The target is an unannotated protein from an Actinomycetota bacterium.

Target sequence: MIDACPSSSTDSVWVSGDGNTDEGIISTTSGFFCTFAEVGSHVSTGDLLGEVIDAEGLLCESVYAPSSGIVMLMRRATRVLVGDTLAIIASQL

Starting binder: PSKRQMEEFRLLFEEFMREVIEDLKDEEDAEDARILLEILSKKMKKGNVNALKTSMMVTDYYAGQSKSKRIKRLARRLRRLYKRMQ

Predicted structure:
């Protein structure tokens, strides 16, 4: 079956799985995180939050909002490793 | 969670975040922390249970970044209280 609903992406970003989620967005690559969103601002599902780039300046990962909500955390342009928290989106505040 | 537990968590979270803000060297990072503290504190005052989960996620993040024993101790106190409120 084709599942066109964006909610299927929550399997990778949910930290609790209890149905009411604040989104912790984890880096899947290493590099330098460049942010395009601000703490306290509202974002919608699919908005580009930032990018991870490598030492050669090549794009490793584009980071998109998995849900609508308020940005509670954005790691500022800094070196990140796989597993580091990049952002937290609070969808139920 | 009871109203008293919510207030206890909120006050401890505010104490934790004030220590974090004072420890941060980058002024933009400190301002971000002040903004989220204001938002989360206000939501918890209104009884918003989801703000507890978000505040605990924020706590874990800052405690993991900090070398301060005081900040890590406050984070452990917050987690212990959070667990009892579940």
């Amino acid at each position: 079956m084709i599942d066109a609903c964006p909610s299927s992406s929550t399997d990778s970003v949910w930290v609790s799985g209890d149905g009411n989620t604040d989104e912790g967005i984890i880096s899947t690559t290493s590099g330098f995180f460049c942010t395009f969103a601000e703490v306290g601002s509202h974002v919608s599902t699919g908005d580009l939050l930032g990018e991870v780039i490598d030492a050669e300046g090549l794009l490793c990962e584009s980071v998109y909002a998995p849900s609508s909500g308020i940005v509670m955390l954005m790691r500022r342009a800094t070196r990140v490793l796989v597993g580091d928290t990049l952002a937290i989106i609070a969808s139920q505040l | 969670p009871s109203k008293r537990q919510m207030e206890e968590f909120r006050l401890l979270f505010e104490e934790f975040m004030r220590e974090v803000i004072e420890d941060l060297k980058d002024e933009e990072d400190a301002e971000d922390a002040r903004i989220l503290l204001e938002i989360l504190s206000k939501k918890m005052k209104k009884g918003n249970v989801n703000a507890l989960k978000t505040s605990m996620m924020v706590t874990d993040y800052y405690a993991g970044q900090s070398k301060s024993k005081r900040i890590k101790r406050l984070a452990r106190r917050l987690r212990r209280l959070y667990k009892r409120m579940q």

Binding has not been measured; all structures and outcomes described here are computed predictions.

## Mutant 1

The binder receives Asp32→Asn, Leu40→Asp and Gln65→Asn. Asp32 forms a salt bridge with target Arg76 and touches Val39, Leu40 rests on target Met72 and Leu93, and Gln65 grazes target Arg75. The mutant shows a predicted loss of affinity against the starting baseline. No reliable pose emerges; losing the salt bridge or placing a charge against nonpolar residues could be responsible.

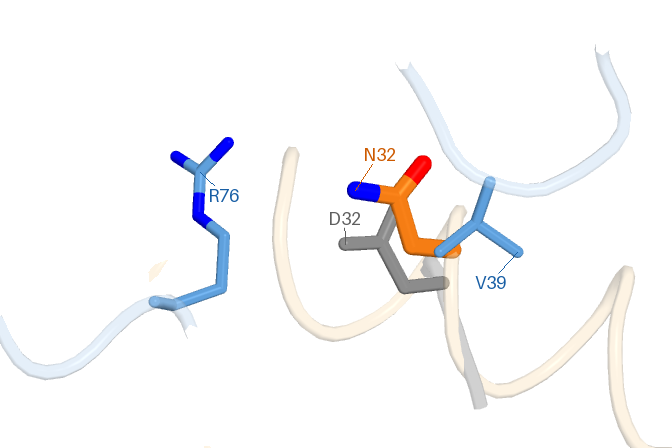
Asp32→Asn near target Val39 and Arg76, with the old side chain gray, the new one orange and target residues blue. Each close-up shows one of several predicted models, with close polar atoms joined by dashes; the discussion ignores those that don't recur across predictions.

## Mutant 2

The change Thr54→Ile is made in the binder's third helix, where threonine hydrogen-bonds to target Asp22 and touches Met72. The predicted outcome is a decline in binding. The binder's placement becomes uncertain. Isoleucine has no hydroxyl, so this baseline may depend on the polar link to Asp22.

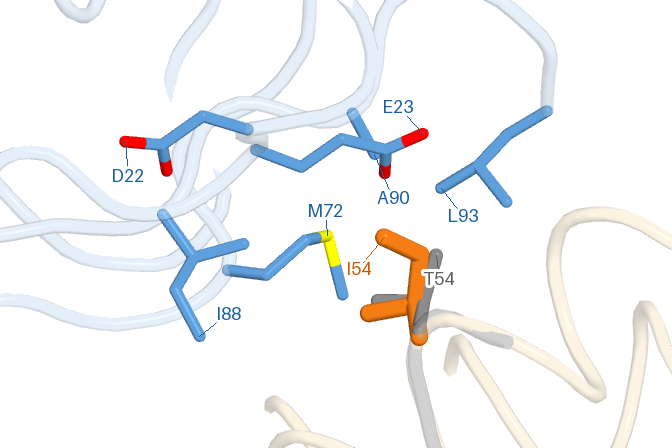
Thr54→Ile among target Asp22, Met72, Ile88 and Ala90.

## Mutant 3

Consider Leu40→Arg, at a second-helix position that lies against target Met72 and Leu93. It is predicted to worsen binding. The complex is poorly defined, plausibly because a long, charged side chain does not suit this hydrophobic patch.

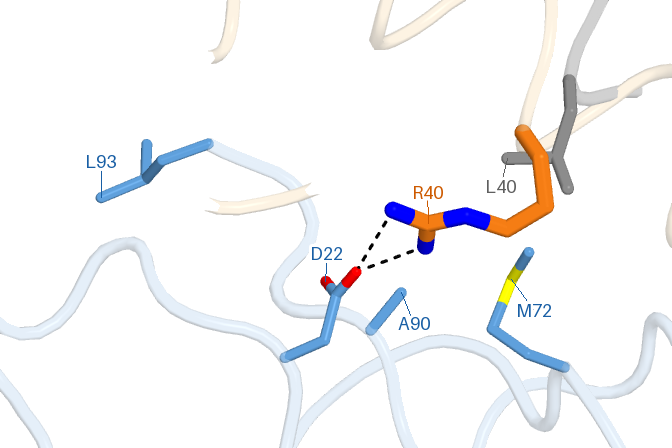
Leu40→Arg beside target Met72, Ala90 and Leu93.

## Mutant 4

Asn48→Ile, Lys53→Glu and Val58→Asp alter binder residues that only brush the target, at Gln92 and Leu93, Asn20 to Asp22, and Ile88, respectively. For this mutant, modelled affinity declines. There is no dependable pose, but Glu53 might repel target Asp22, and Asp58 might be poorly solvated beside target Ile88.

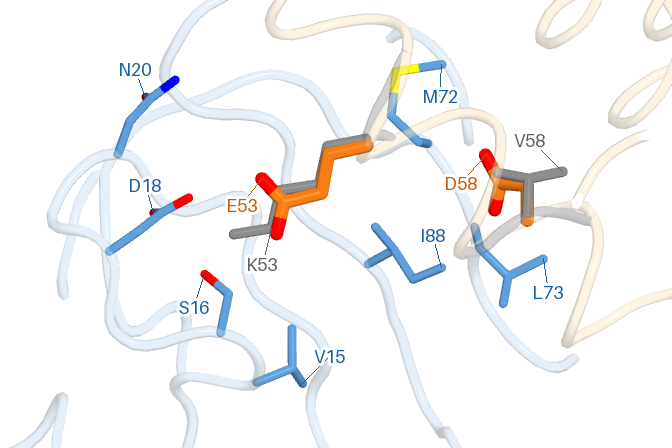
Lys53→Glu and Val58→Asp, overlaid on the baseline pose, near target Asp18, Asn20, Leu73 and Ile88.

## Mutant 5

Ile39→Trp replaces a binder residue that sits on target Met72. The result is a predicted loss of affinity. The binder no longer docks convincingly, suggesting that the indole ring is too bulky for this site.

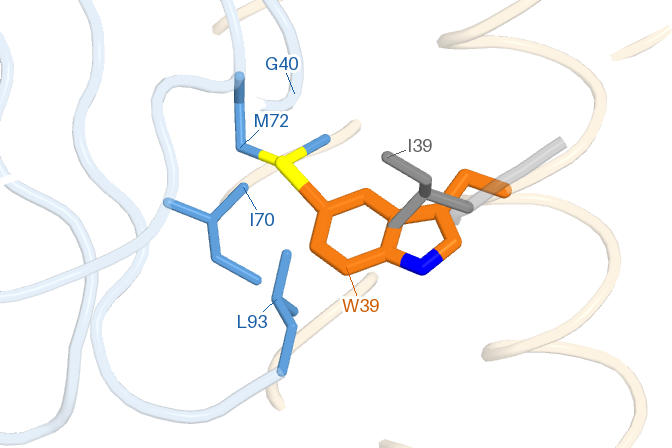
Ile39→Trp with target Gly40, Ile70, Met72 and Leu93.

## Mutant 6

The binder takes Asn50→Tyr, where asparagine touches target Gln92 and hydrogen-bonds to its backbone. The computed outcome is a decline in binding. New contacts cannot be assigned, though a large aromatic ring may fit poorly so close to the target backbone.

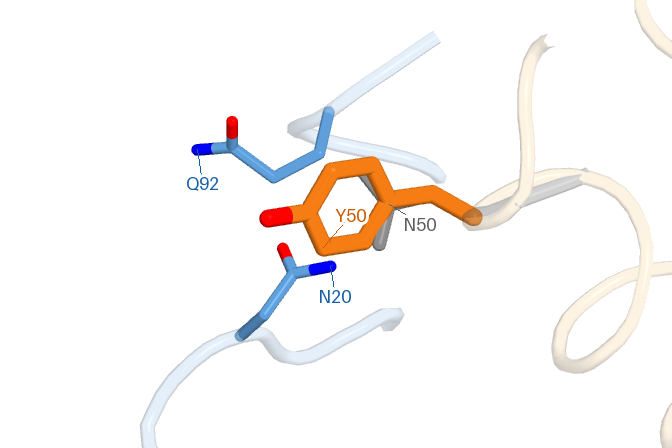
Asn50→Tyr, overlaid on the baseline pose, near target Asn20 and Gln92.

## Mutant 7

Consider Asp32→Asn, Asn50→Gln and Tyr61→His together. In the baseline, Asp32 pairs with target Arg76, Asn50 bonds to the target backbone at Gln92, and Tyr61 lies on target Leu73 and Thr85. The combination is expected to worsen binding. With separate parts of the interface altered and no trustworthy pose, the cause cannot be isolated.

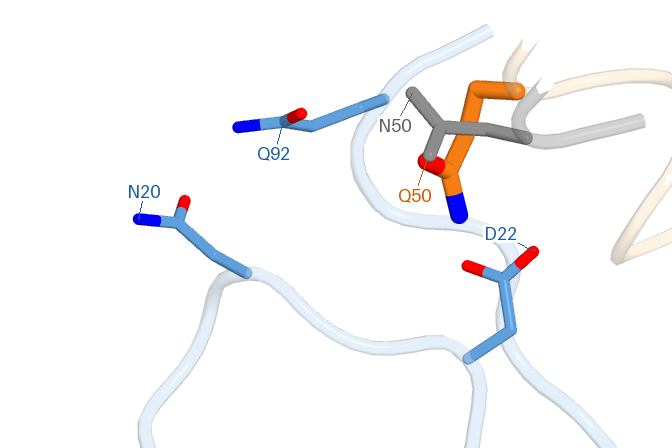
Asn50→Gln near target Asn20, Asp22 and Gln92.

## Mutant 8

Leu36→Ile alters a second-helix residue in contact with target Val39 and Met72. For this mutant, predicted affinity improves greatly, and it becomes the baseline. Ile36 keeps the same partners, while binder Asp29 loses its salt bridge to target Arg76. The contacts do not explain the gain, although a side chain with a shorter reach may let the helix seat better.

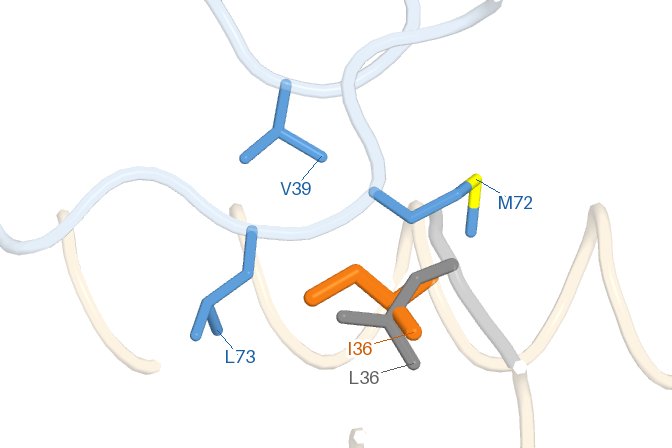
Leu36→Ile against target Val39, Met72 and Leu73.

## Mutant 9

The changes are Asp32→Ala, Ile35→Leu and Met57→Gln. Asp32 pairs with target Arg76, both it and Ile35 touch target Val39, and Met57 spans target Asp22, Glu23 and Ile88. The mutant gives a predicted loss of affinity.

Ala32 scarcely reaches Val39, Leu35 retains that contact, and Gln57 trades Glu23 for a hydrogen bond to the backbone of target Thr21. Binder Asp26 and Asp29 now pair with Arg76, binder Asn48 replaces Leu40 on target Leu93, and binder Thr54 loses a hydrogen bond to Asp22. The new interactions apparently fail to offset those lost.

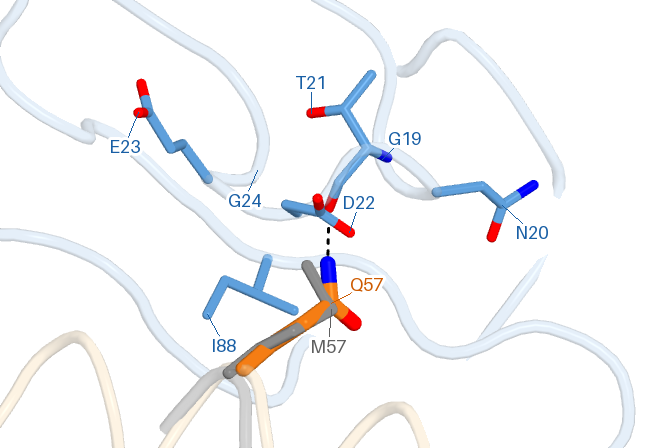
Met57→Gln beside target Thr21, Asp22, Glu23 and Ile88.

## Mutant 10

The change Ile36→Trp is made where the binder meets target Val39 and Met72. The predicted outcome is a steep decline in binding. No credible pose remains, consistent with limited room between the helix and the target here.

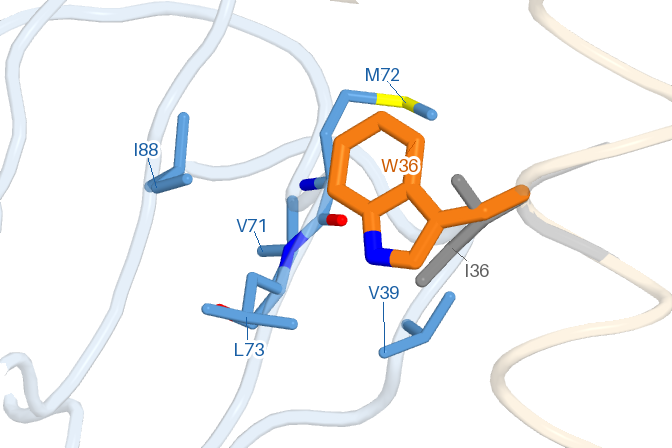
Ile36→Trp, overlaid on the baseline pose, among target Val39, Met72, Leu73 and Ile88.

## Mutant 11

Consider Lys25→Glu, in a binder loop without persistent target contact. It is predicted to leave binding about the same and is not carried forward. Glu25 also stays clear of the target, which probably explains why reversing the charge matters little.

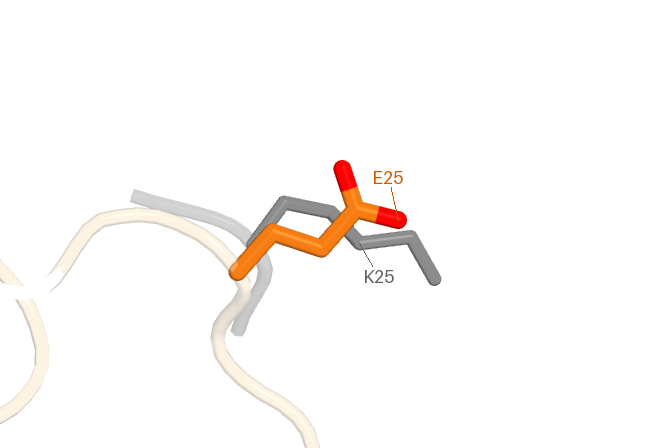
Lys25→Glu, with no target residue close enough to draw.

## Mutant 12

Asp32→Ser, Ala51→Phe and Tyr61→His are combined. Asp32 engages target Val39 and Arg76, Ala51 skims target Leu93, and Tyr61 covers target Leu73 and Thr85. For this mutant, computed affinity declines sharply. The pose is unresolved; the missing charge at 32, added bulk at 51 and smaller ring at 61 could each contribute.

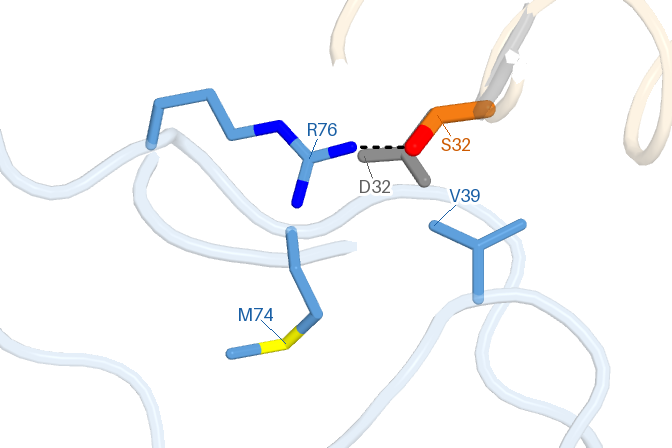
Asp32→Ser near target Val39, Met74 and Arg76.

## Mutant 13

The binder receives Glu28→Ser, Asp32→Leu and Asn48→Asp. Glu28 and Asp32 both form salt bridges with target Arg76, while Asn48 lightly touches target Gln92 and Leu93. A large loss of affinity is predicted. The binder cannot be placed reliably, possibly because Arg76 is deprived of these acidic partners.

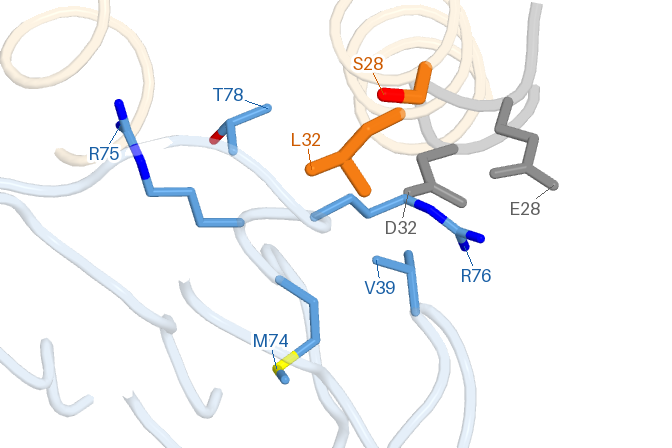
Asp32→Leu and Glu28→Ser around target Val39, Arg75 and Arg76.

## Mutant 14

The change Asn50→Ser replaces the binder amide that hydrogen-bonds to the backbone of target Gln92. The predicted outcome is an improvement in binding, and Ser50 joins Ile36 in the baseline. Serine still touches Gln92 but lacks the hydrogen bond. Given the results with tyrosine and, in combination, glutamine, small size may matter more here than that bond.

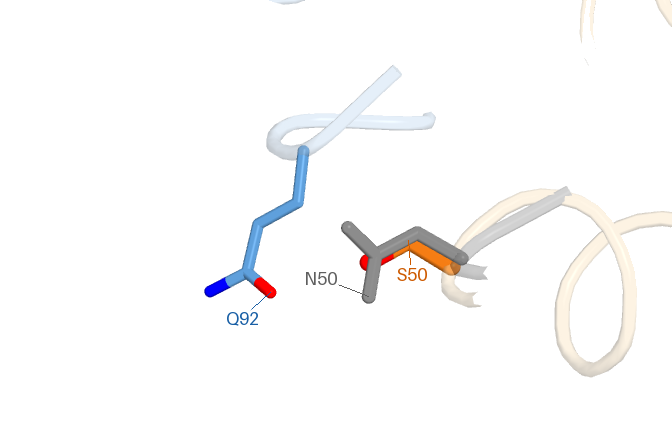
Asn50→Ser beside target Gln92.

## Mutant 15

Consider Asn48→Ile, at a binder loop position that grazes target Gln92 and Leu93. It is expected to worsen binding. Ile48 makes no lasting target contact. So small a difference explains little, although asparagine may better suit the loop's conformation.

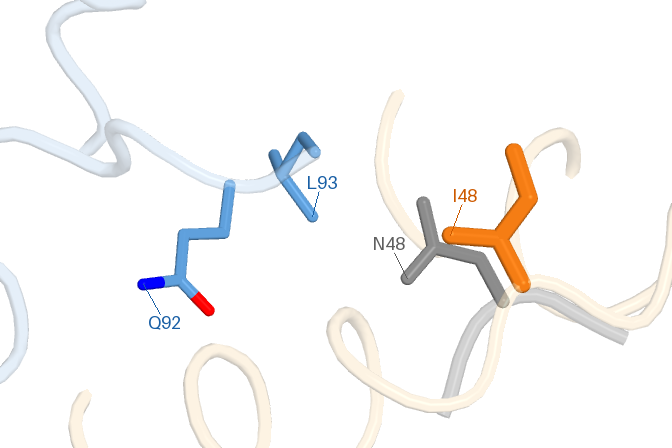
Asn48→Ile near target Gln92 and Leu93.

## Mutant 16

Asp32→Leu, now alone, replaces a binder residue that touches target Val39 and pairs with Arg76. For this mutant, predicted affinity declines sharply. No well-defined complex results. Leucine is similar to aspartate in shape but nonpolar, which points to the importance of the carboxylate.

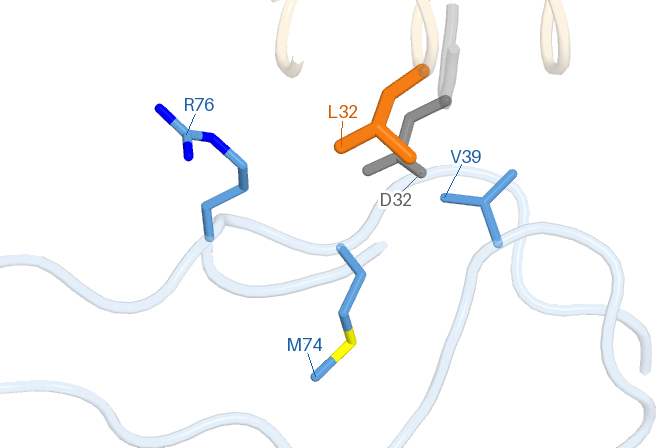
Asp32→Leu with target Val39, Met74 and Arg76.

## Mutant 17

The changes are Ile36→Ser, Thr54→Ile and Ser55→Ala. In this baseline, Ile36 contacts target Val39 and Met72, Thr54 contacts target Met72 and Ala90, and Ser55 has no regular target partner. The mutant shows a predicted gain in affinity, and all three changes enter the baseline.

Ser36 hydrogen-bonds to the backbone of Met72, Ile54 extends its packing to target Ile88, and Ala55 remains off the interface. Binder Lys53 also settles against target Asp22. Thr54→Ile was unfavorable in mutant 2, but here threonine has already lost its hydrogen bonding to Asp22, so replacing it may cost less. The smaller Ser36 might also make room for isoleucine around Met72. No single change can be credited.

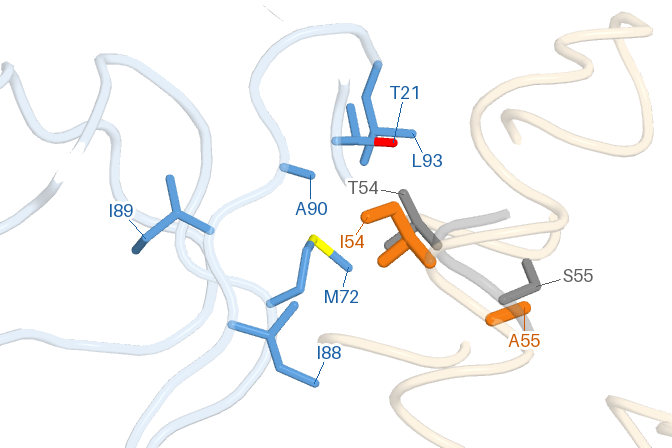
Thr54→Ile and Ser55→Ala near target Met72, Ile88 and Ala90.

## Mutant 18

The change Asp32→Ala is made where the binder touches target Val39 and forms a salt bridge with Arg76. The predicted outcome is a decline in binding. Ala32 keeps only the Val39 contact, and binder Lys53 no longer rests on target Asp22. Binder Asp26 and Asp29 pair with Arg76 instead but, as in mutant 9, seem unable to compensate.

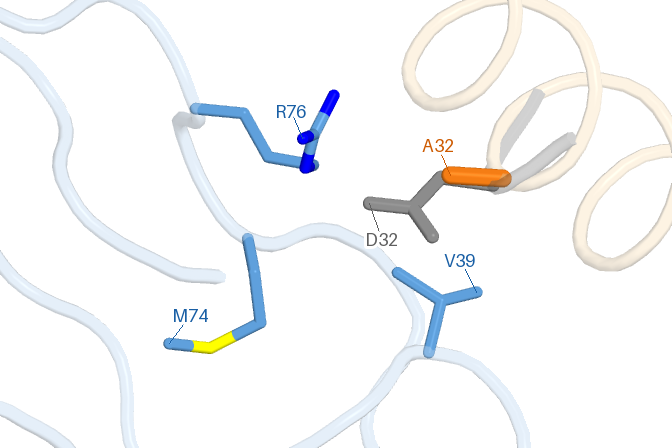
Asp32→Ala near target Val39, Met74 and Arg76.

## Final design

The best design overall is mutant 17, which is predicted to bind far better than the start. Its net changes are Leu36→Ser, Asn50→Ser, Thr54→Ile and Ser55→Ala.

Final binder: PSKRQMEEFRLLFEEFMREVIEDLKDEEDAEDARISLEILSKKMKKGNVSALKIAMMVTDYYAGQSKSKRIKRLARRLRRLYKRMQ

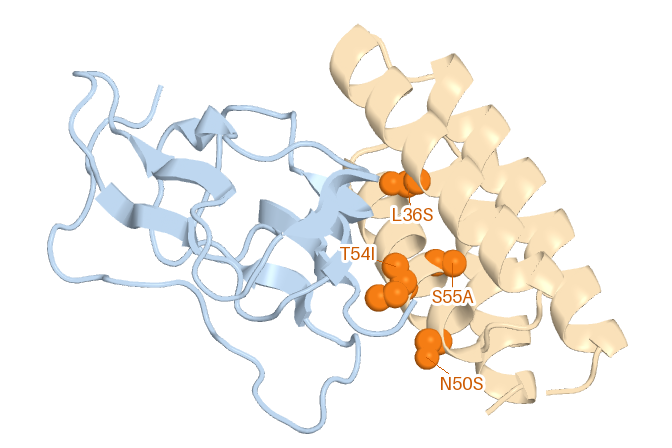
The final complex, with the target pale blue, the binder pale orange and side chains that differ from the start as orange spheres.

The predictions favor a binder whose second and third helices cover the target's hydrophobic surface, with charge pairs at the edges. Nonpolar Ile39, Leu40 and Ile54 gather around target Met72, while Ile35 meets target Val39, Ile54 and Met57 meet target Ile88, and aromatic Tyr61 and Tyr62 lie on target Leu73. Acidic Glu28 and Asp32 pair with target Arg76, and basic Lys53 with target Asp22. Of these charges, Asp32 has the clearest support, since every mutant lacking it fares worse.

Compact side chains are favored at binder positions 36 and 50. At 36, isoleucine is preferred to leucine, and serine serves alongside Ile54 and Ala55; Ile54 is supported only in that combination. At 50, serine is the best residue tried. The predictions disfavor removing the acid at 32, bulky aromatics at 36, 39 or 50, a charge at 40, and isoleucine in the loop at 48.